Side-chain replacements in an antibody Fv against elongation factor 1-beta

The target, from elongation factor 1-beta of Candidatus Lokiarchaeota: MTENKPKKKKGPKTLLGVFEIIPDDMEGLDELMEKIIKPTVEKADGIVETYRVQDIAFGAKKIIARIILKERDGGTQPLEDALMGLEEVQRAECSMVSIIS

The starting Fv: VH: EVQLQESGPSLVKPSQTLSLTCSVTGDSITSSTLSWIRKFPGNKLEYMGYIKSSGYIYYHPSLKSRISITRDTSKNQYYLQLNSVTTEDTATYYCARRGGKYWGQGTSVTVSS VL: DIVLTQSPATLSVTPGDSVSLSCRASQSVAAVLHWYQQKSHESPRLLIKYATTLLSGIPSRFSGSGSGTDFTLSINSVETEDFGMYFCQQVFYQPRTFGGGTKLEIK

Structure prediction before any mutation:
Amino acid sequence: MTENKPKKKKGPKTLLGVFEIIPDDMEGLDELMEKIIKPTVEKADGIVETYRVQDIAFGAKKIIARIILKERDGGTQPLEDALMGLEEVQRAECSMVSIIS
Amino acid sequence: EVQLQESGPSLVKPSQTLSLTCSVTGDSITSSTLSWIRKFPGNKLEYMGYIKSSGYIYYHPSLKSRISITRDTSKNQYYLQLNSVTTEDTATYYCARRGGKYWGQGTSVTVSS
Amino acid sequence: DIVLTQSPATLSVTPGDSVSLSCRASQSVAAVLHWYQQKSHESPRLLIKYATTLLSGIPSRFSGSGSGTDFTLSINSVETEDFGMYFCQQVFYQPRTFGGGTKLEIK
Repeated sequence: MTENKPKKKKGPKTLLGVFEIIPDDMEGLDELMEKIIKPTVEKADGIVETYRVQDIAFGAKKIIARIILKERDGGTQPLEDALMGLEEVQRAECSMVSIIS
Repeated sequence: EVQLQESGPSLVKPSQTLSLTCSVTGDSITSSTLSWIRKFPGNKLEYMGYIKSSGYIYYHPSLKSRISITRDTSKNQYYLQLNSVTTEDTATYYCARRGGKYWGQGTSVTVSS
Repeated sequence: DIVLTQSPATLSVTPGDSVSLSCRASQSVAAVLHWYQQKSHESPRLLIKYATTLLSGIPSRFSGSGSGTDFTLSINSVETEDFGMYFCQQVFYQPRTFGGGTKLEIK
């Protein structure tokens, strides 16, 4: 009698994306994260794990956000597009994606 | 101090193209997104679209077939073109930057035969 | 499109009165709602971002509250310079939309 083990679950993987976001206004970045970016990520069924602000040059700043997502059609591109659609965001791109489950 | 100034014709005939300029002083136009907004008679405001510093453009869906937003970084100016205007396009036109922190004075445009 | 309904359409007050202006959204816009003032022959002036954040240079007698669908702009002790139009704007959904405005006028 062979034991019937369940097949390994083949569900959507959990991704960690590193998103680089250049804001339109360099003031009020924590508020931009809390009021605009986090709700936009949540609307896309993601979670902002952490973020930091990186000074680039001459007063310019970049937000580096670690975002948890379930694997989906188009990968991280739909969220990149959603962030790019925000007037408050000049640029948004995912620079690194890792599978964490 | 950042200042914006709209300019263009105050009178345009129906079916023609409305062309407006937004001139920016005190900041480079490569540093922020510019939006075009218009206010109709009766105090109705409409967000028309924007152009980001990268050149990425958004247009209101109802205007998409006839609107063009462009810029010239060497002149530090933005441009609005609205084709095939009707009397319904009579409005005061504004440019705005940094999410509405800075507005031009507005330019009144009448579309009439 | 998100419809923002402002009420009342006109609010007549005496300087020194405290007032509240309402903006109701047709569906939740989270806290992503701004308030503008526009006086006669002037361009709009941004007063409040994200429902509650007062812009630099705006008098502290202005305040905002609310989230989701119900938002309020409050003016504690109206001054003569406050008379004019007030508009709410949502920027959570495209297209971005404005309310129809509330006219604050002297009684």

The site on the target combines acidic loops (Asp24, Asp25, Glu27 and Leu86 to Val89), a helical face running from Glu31 to Lys43, the helical Met84 and Gly85, and a strand bearing Gln90 and Arg91. At the start, the heavy chain covers the loops, Met84 and Gln90, while the light chain lies along the helical face. Both reach the target's Glu87. Residues are numbered sequentially along each chain. Every structure and every verdict on binding here comes from computation, not from experiment.

1. Heavy-chain Gly99→Ala, in CDR-H3, is predicted to be beneficial. The glycine only grazes the target's Asp24 and Glu87, whereas alanine rests against Glu87 and Glu88 and hydrogen-bonds to Glu87 through its own backbone. Heavy-chain Arg98 also gains a salt bridge to Asp24, though light-chain Tyr50 loses a backbone hydrogen bond to Lys35. The methyl group probably fills a small gap and steadies the loop. This design becomes the running best.

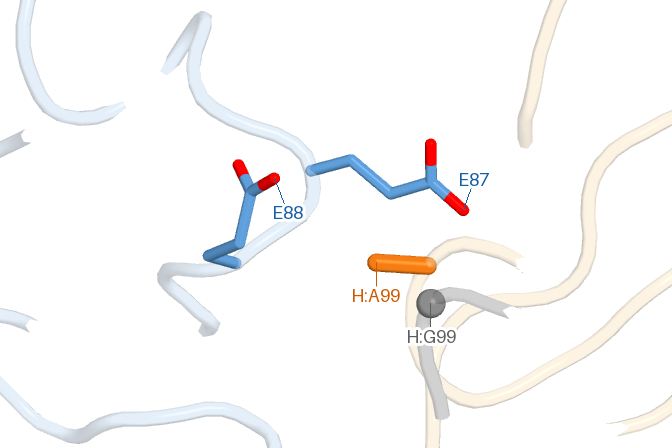
Heavy-chain Gly99→Ala beside Glu87 and Glu88, with the old side chain in gray, the new in orange and target residues in blue. These views use one predicted model apiece and draw its polar contacts as dashes; some don't hold up in repeat predictions, and the text doesn't count them.

2. With heavy-chain Gly100→Leu, predicted binding is weaker. Glycine brushes the target's Glu87, and leucine finds no lasting partner. Nearby, heavy-chain Thr33 loses its packing on Glu87, Ala99 its packing on Glu88, and Arg98 its salt bridge to Asp24. The loop may need glycine's flexibility or small size here, and the replacement is dropped.

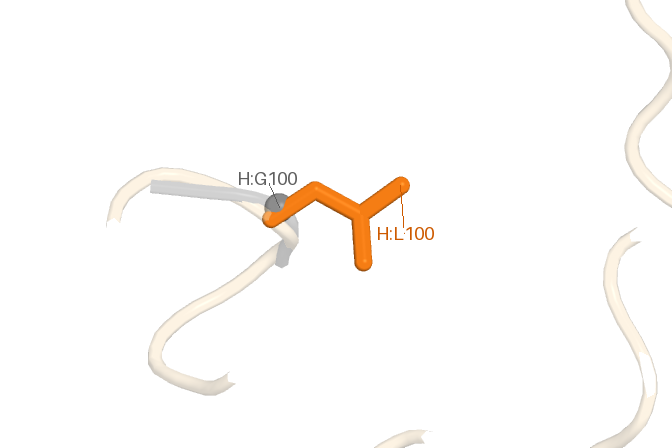
Heavy-chain Gly100→Leu, with no target residue near enough to be drawn.

3. Light-chain Tyr50→Ile and Phe92→Trp together give a large predicted loss. Isoleucine in CDR-L2 lies against the target's Glu31, Lys35 and Ile36, as tyrosine does. Tryptophan in CDR-L3 still covers Pro39 and Lys43 but lacks phenylalanine's backbone hydrogen bond to Lys43, and heavy-chain Arg98 exchanges its Asp24 salt bridge for simple packing. These modest shifts hardly explain so large a drop. Neither replacement is kept.

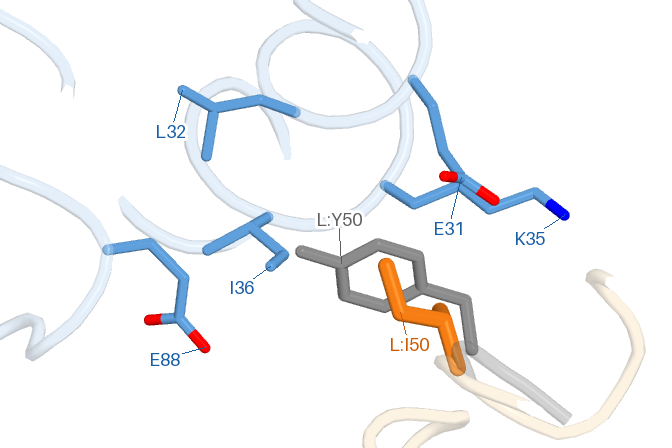
Light-chain Tyr50→Ile among the target's Glu31, Lys35 and Ile36.

4. Light-chain Tyr50→Asn with Tyr93→Phe is predicted to be neutral. Asparagine stays against the target's Lys35 and Ile36 and hydrogen-bonds to Glu31 where the ring had packed. Phenylalanine leans on Lys43 just as tyrosine does, suggesting that the hydroxyl adds little. The running best stands.

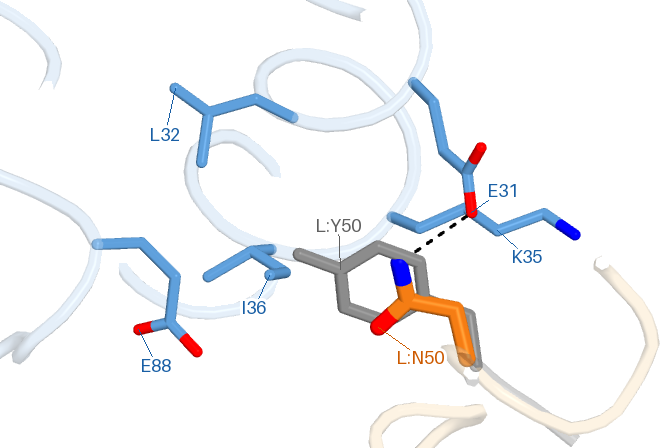
Light-chain Tyr50→Asn with the target's Glu31, Lys35 and Ile36.

5. Light-chain Val32→Ala and Gln94→Asn bring a predicted gain. Valine in CDR-L1 presses on the target's Ile36, while alanine only skims Ile36 and Lys35, and light-chain Ala30 now reaches Pro39. Asparagine keeps glutamine's hydrogen bond to the Gly85 backbone. Shorter side chains may let the light chain settle more comfortably, although their separate effects are unknown. Both are carried forward.

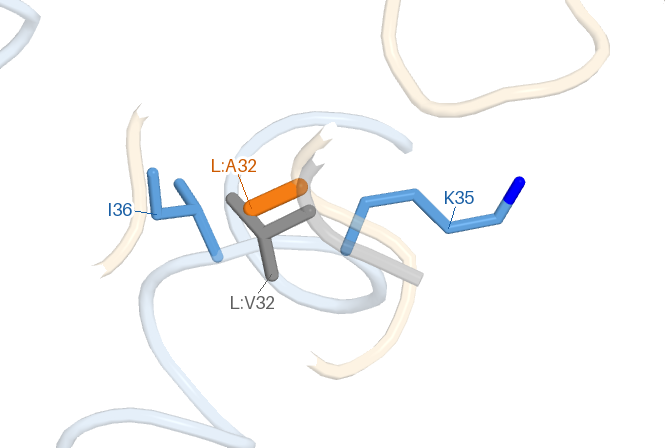
Light-chain Val32→Ala next to the target's Lys35 and Ile36.

6. Heavy-chain Arg98→Tyr and Lys101→Arg, with light-chain Tyr50→Met, are predicted to be harmful. Tyrosine gives up arginine's salt bridge to the target's Asp24 and its packing on Asp25. Arg101 pairs with Asp25 but misses Glu27, which lysine also reaches. Methionine preserves the helix packing and adds a backbone hydrogen bond to Lys35. Poorer charge pairing with the acidic loop is a plausible cause, and the set is discarded.

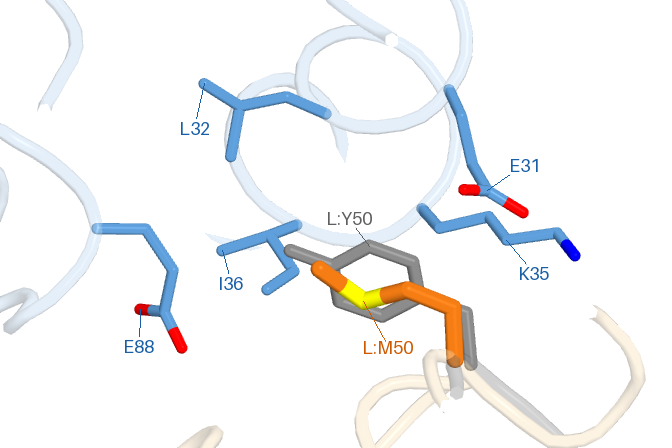
Light-chain Tyr50→Met beside the target's Glu31, Lys35 and Ile36.

7. Predicted binding is essentially unchanged by heavy-chain Ser53→Pro and Ser54→Ile with light-chain Phe92→Leu. Proline in CDR-H2, unable to donate hydrogen bonds, replaces serine's bonds to the target's Gln90 with packing. Heavy-chain Thr33 also loses its bond to Gln90, while the Ser31 backbone gains one. Isoleucine reaches Arg91, where serine only grazes Gln90. Leucine holds Pro39 and Lys43, giving up Thr40 but adding a backbone hydrogen bond to Lys43. The exchanges seem to cancel, and none is retained.

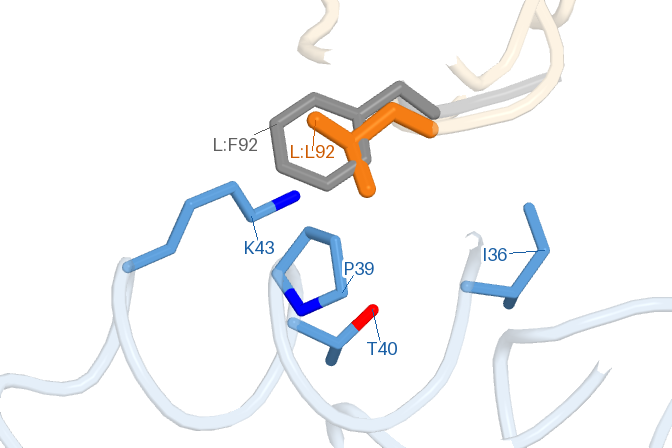
Light-chain Phe92→Leu near the target's Pro39, Thr40 and Lys43.

8. Heavy-chain Thr33→His and Ala99→Lys, with light-chain Val91→Lys, are predicted to be strongly deleterious. Histidine in CDR-H1 adds hydrogen bonds to the target's Asp24 and Glu87 but lacks threonine's bond to Gln90. Lys99 lies on Glu88 instead of Glu87, and Lys91 forms a salt bridge to Glu87 where valine made only glancing contacts. Meanwhile, heavy-chain Tyr47 loses its packing on Glu87, Ser53 its backbone bond to Gln90, and Lys101 its bridge to Asp25. The larger residues probably crowd an already well-served glutamate, and the running best is kept.

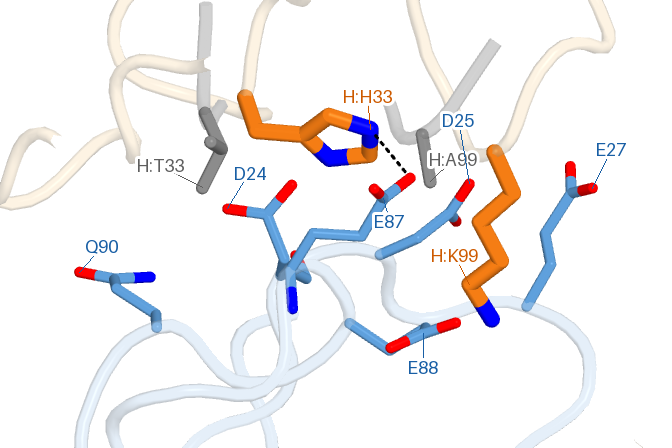
Heavy-chain Thr33→His and Ala99→Lys among the target's Asp24, Glu87, Glu88 and Gln90.

9. Light-chain Ala31→Ser is predicted to be harmless, with no gain either. Both residues sit at the fringe of the target's Lys35, and the hydroxyl finds no steady partner. Alanine stays.

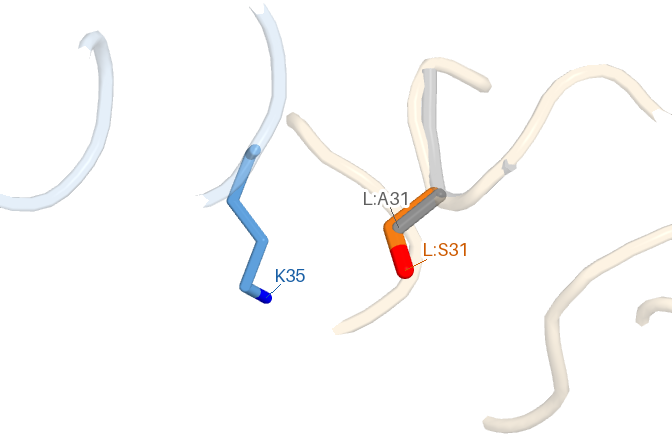
Light-chain Ala31→Ser beside the target's Lys35.

10. When heavy-chain Ser53→Pro is paired with Gly100→Leu, predicted binding is reduced. Proline rearranges the contacts with the target's Gln90 as in trial 7. Leucine merely brushes Glu87, where glycine has no steady contact in the running best, and heavy-chain Lys101 loses its salt bridge to Glu27. Leucine is the likelier cause, since it gives a predicted loss alone in trial 2. Both are set aside.

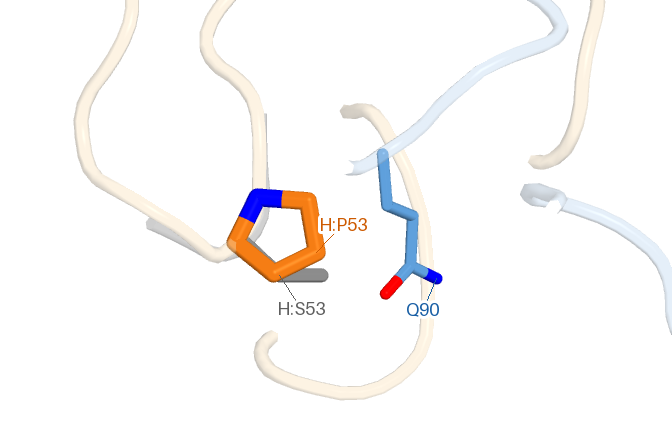
Heavy-chain Ser53→Pro next to the target's Gln90.

11. Heavy-chain Ser54→Ile and Tyr58→Leu leave predicted binding about the same. Serine grazes the target's Gln90, and isoleucine extends that faint contact to Met84 and Arg91. Leucine just reaches Gly85, where tyrosine has no steady contact. Both positions appear too peripheral for these hydrophobic groups to matter, and neither replacement is adopted.

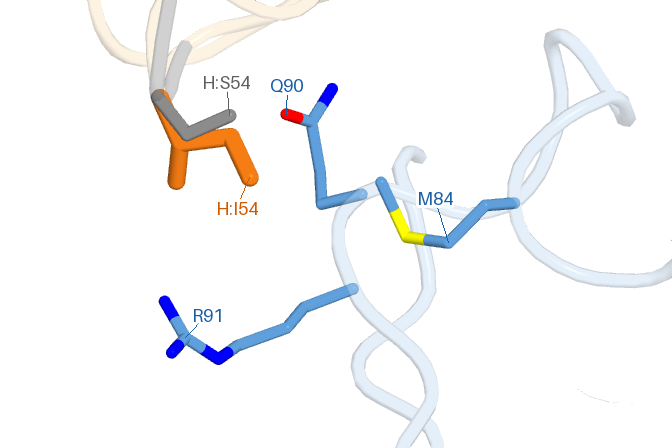
Heavy-chain Ser54→Ile near the target's Met84, Gln90 and Arg91.

12. With heavy-chain Tyr56→His and Arg98→Lys and light-chain Tyr50→Leu, predicted binding is improved. Histidine takes over the packing on the target's Met84. Lysine stays against Asp25 and, despite losing the Asp24 salt bridge, keeps a positive charge by the acidic loop, unlike the tyrosine of trial 6. Leucine preserves the contacts with Glu31, Lys35 and Ile36 and adds a backbone hydrogen bond to Lys35. Methionine makes that bond too, so the contacts do not single out a cause. All three enter the running best.

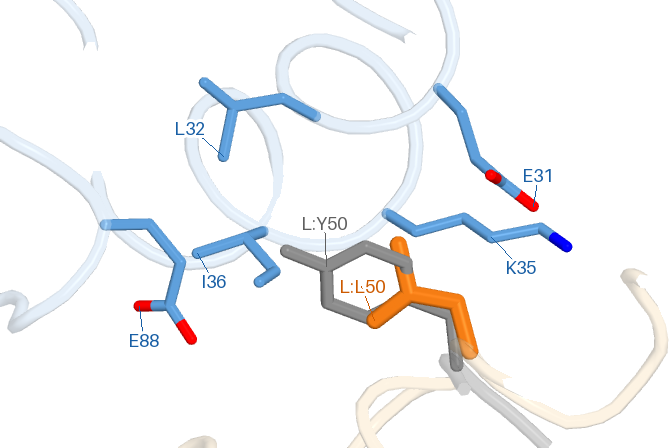
Light-chain Tyr50→Leu against the target's Glu31, Lys35 and Ile36.

13. Heavy-chain Ser35→Thr and Ser54→Gly, with light-chain Thr53→Val, are predicted to be neutral. Thr35 preserves the hydroxyl's hydrogen bond to the target's Glu87, and glycine removes only a faint contact with Arg91. Valine still rests on Glu31 but cannot hydrogen-bond to it. Light-chain Arg96 loses its packing on Glu87. These losses appear tolerable, but the running best does not change.

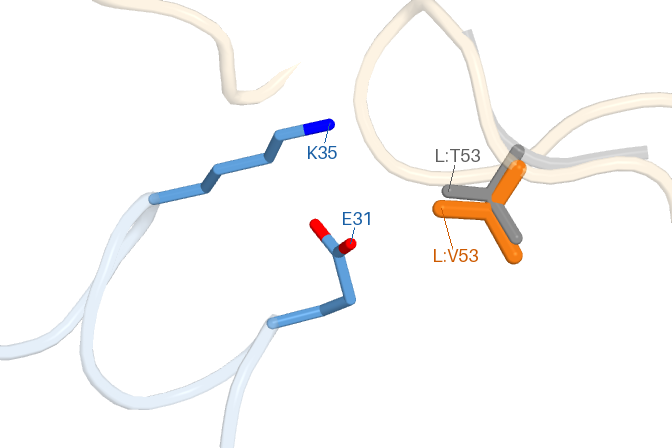
Light-chain Thr53→Val with the target's Glu31 and Lys35.

14. Heavy-chain Ile57→Lys with light-chain Phe92→Trp and Asn94→Gln gives a predicted loss. Neither residue at heavy-chain position 57 engages the target. Tryptophan keeps Pro39 but lets go of Thr40 and Lys43, and glutamine no longer hydrogen-bonds to the Gly85 backbone. Light-chain Ala30 and Tyr93 lose their packing on the helix, as does heavy-chain Ala99 on Glu88. Extra bulk in CDR-L3 may ease the light chain off the surface, which would fit trial 3, though tryptophan is never tested alone. None is carried forward.

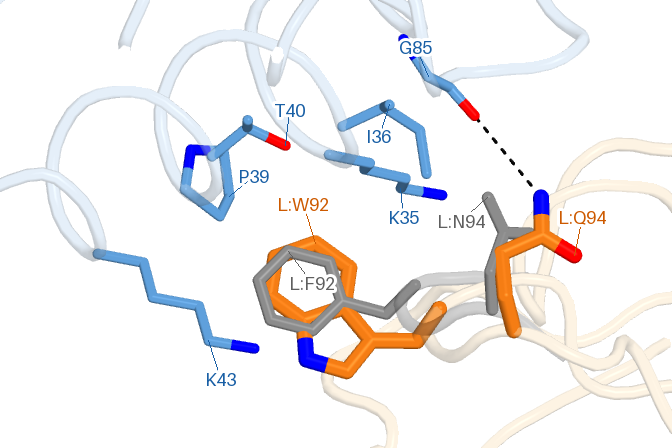
Light-chain Phe92→Trp and Asn94→Gln with the target's Pro39, Thr40, Lys43 and Gly85.

15. After heavy-chain Thr33→Arg and Lys52→Leu with light-chain Ala31→Gln, predicted binding is much weaker. Arginine forms salt bridges to the target's Asp24 and Glu87 but loses threonine's hydrogen bond to Gln90. Leucine keeps only the packing on Gln90, abandoning Met84 and lysine's hydrogen bonds to the backbone of Met84, Leu86 and Val89. Glutamine rests on Lys35 as alanine does. Heavy-chain Tyr50, Ala99 and Lys101 also lose contacts with Glu87, Glu88 and Glu27, respectively. Crowding at position 33 and carbonyls left without the lysine could each contribute. The set is discarded.

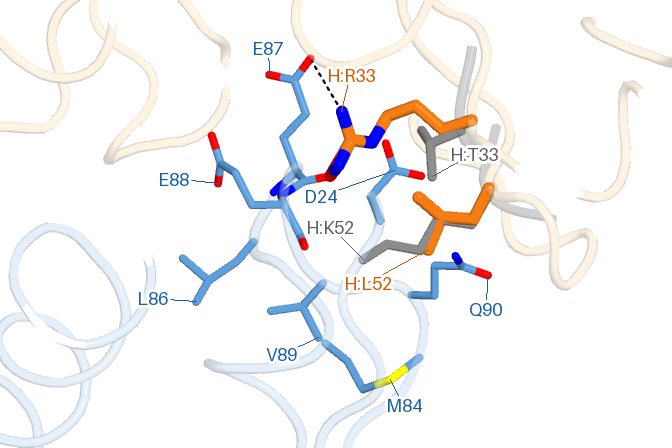
Heavy-chain Thr33→Arg and Lys52→Leu among the target's Asp24, Met84, Leu86, Glu87, Val89 and Gln90.

The best design overall comes from trial 12, with a confidently modelled interface and far stronger predicted binding than the start. It carries heavy-chain Tyr56→His, Arg98→Lys and Gly99→Ala, and light-chain Val32→Ala, Tyr50→Leu and Gln94→Asn.

Its sequence: VH: EVQLQESGPSLVKPSQTLSLTCSVTGDSITSSTLSWIRKFPGNKLEYMGYIKSSGHIYYHPSLKSRISITRDTSKNQYYLQLNSVTTEDTATYYCARKAGKYWGQGTSVTVSS VL: DIVLTQSPATLSVTPGDSVSLSCRASQSVAAALHWYQQKSHESPRLLIKLATTLLSGIPSRFSGSGSGTDFTLSINSVETEDFGMYFCQQVFYNPRTFGGGTKLEIK

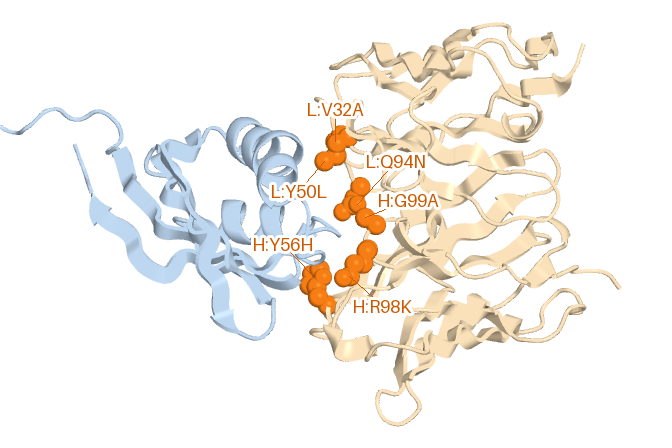
The final complex, with the target in pale blue, the binder in pale orange and side chains that differ from the start as orange spheres.

The predictions favor a binder that surrounds the target's Glu87 with hydroxyl groups from heavy-chain Ser35 and Tyr47, the ring of heavy-chain Tyr50 and the charge of light-chain Arg96. Small residues suit the neighboring heavy-chain positions: threonine at 33, alanine at 99 and glycine at 100. Heavy-chain Lys52 supplies a donor for the target's backbone carbonyls at Met84, Leu86 and Val89, while heavy-chain Lys98 and Lys101 present positive charge to the loop bearing Asp25 and Glu27.

On the light chain, the favored design uses compact side chains: Ala32 beside the helix, Leu50 over the target's Lys35 and Ile36, Phe92 over Pro39 to Lys43, and Asn94 at the Gly85 backbone. Most of these preferences rest on combined replacements. The predictions argue against leucine at heavy-chain 100 and, less directly, against large residues at heavy-chain 33, tryptophan at light-chain 92, and removing the charge at heavy-chain 52 or 98. New salt bridges to Glu87 bring no predicted benefit in designs that also disturb the surrounding contacts.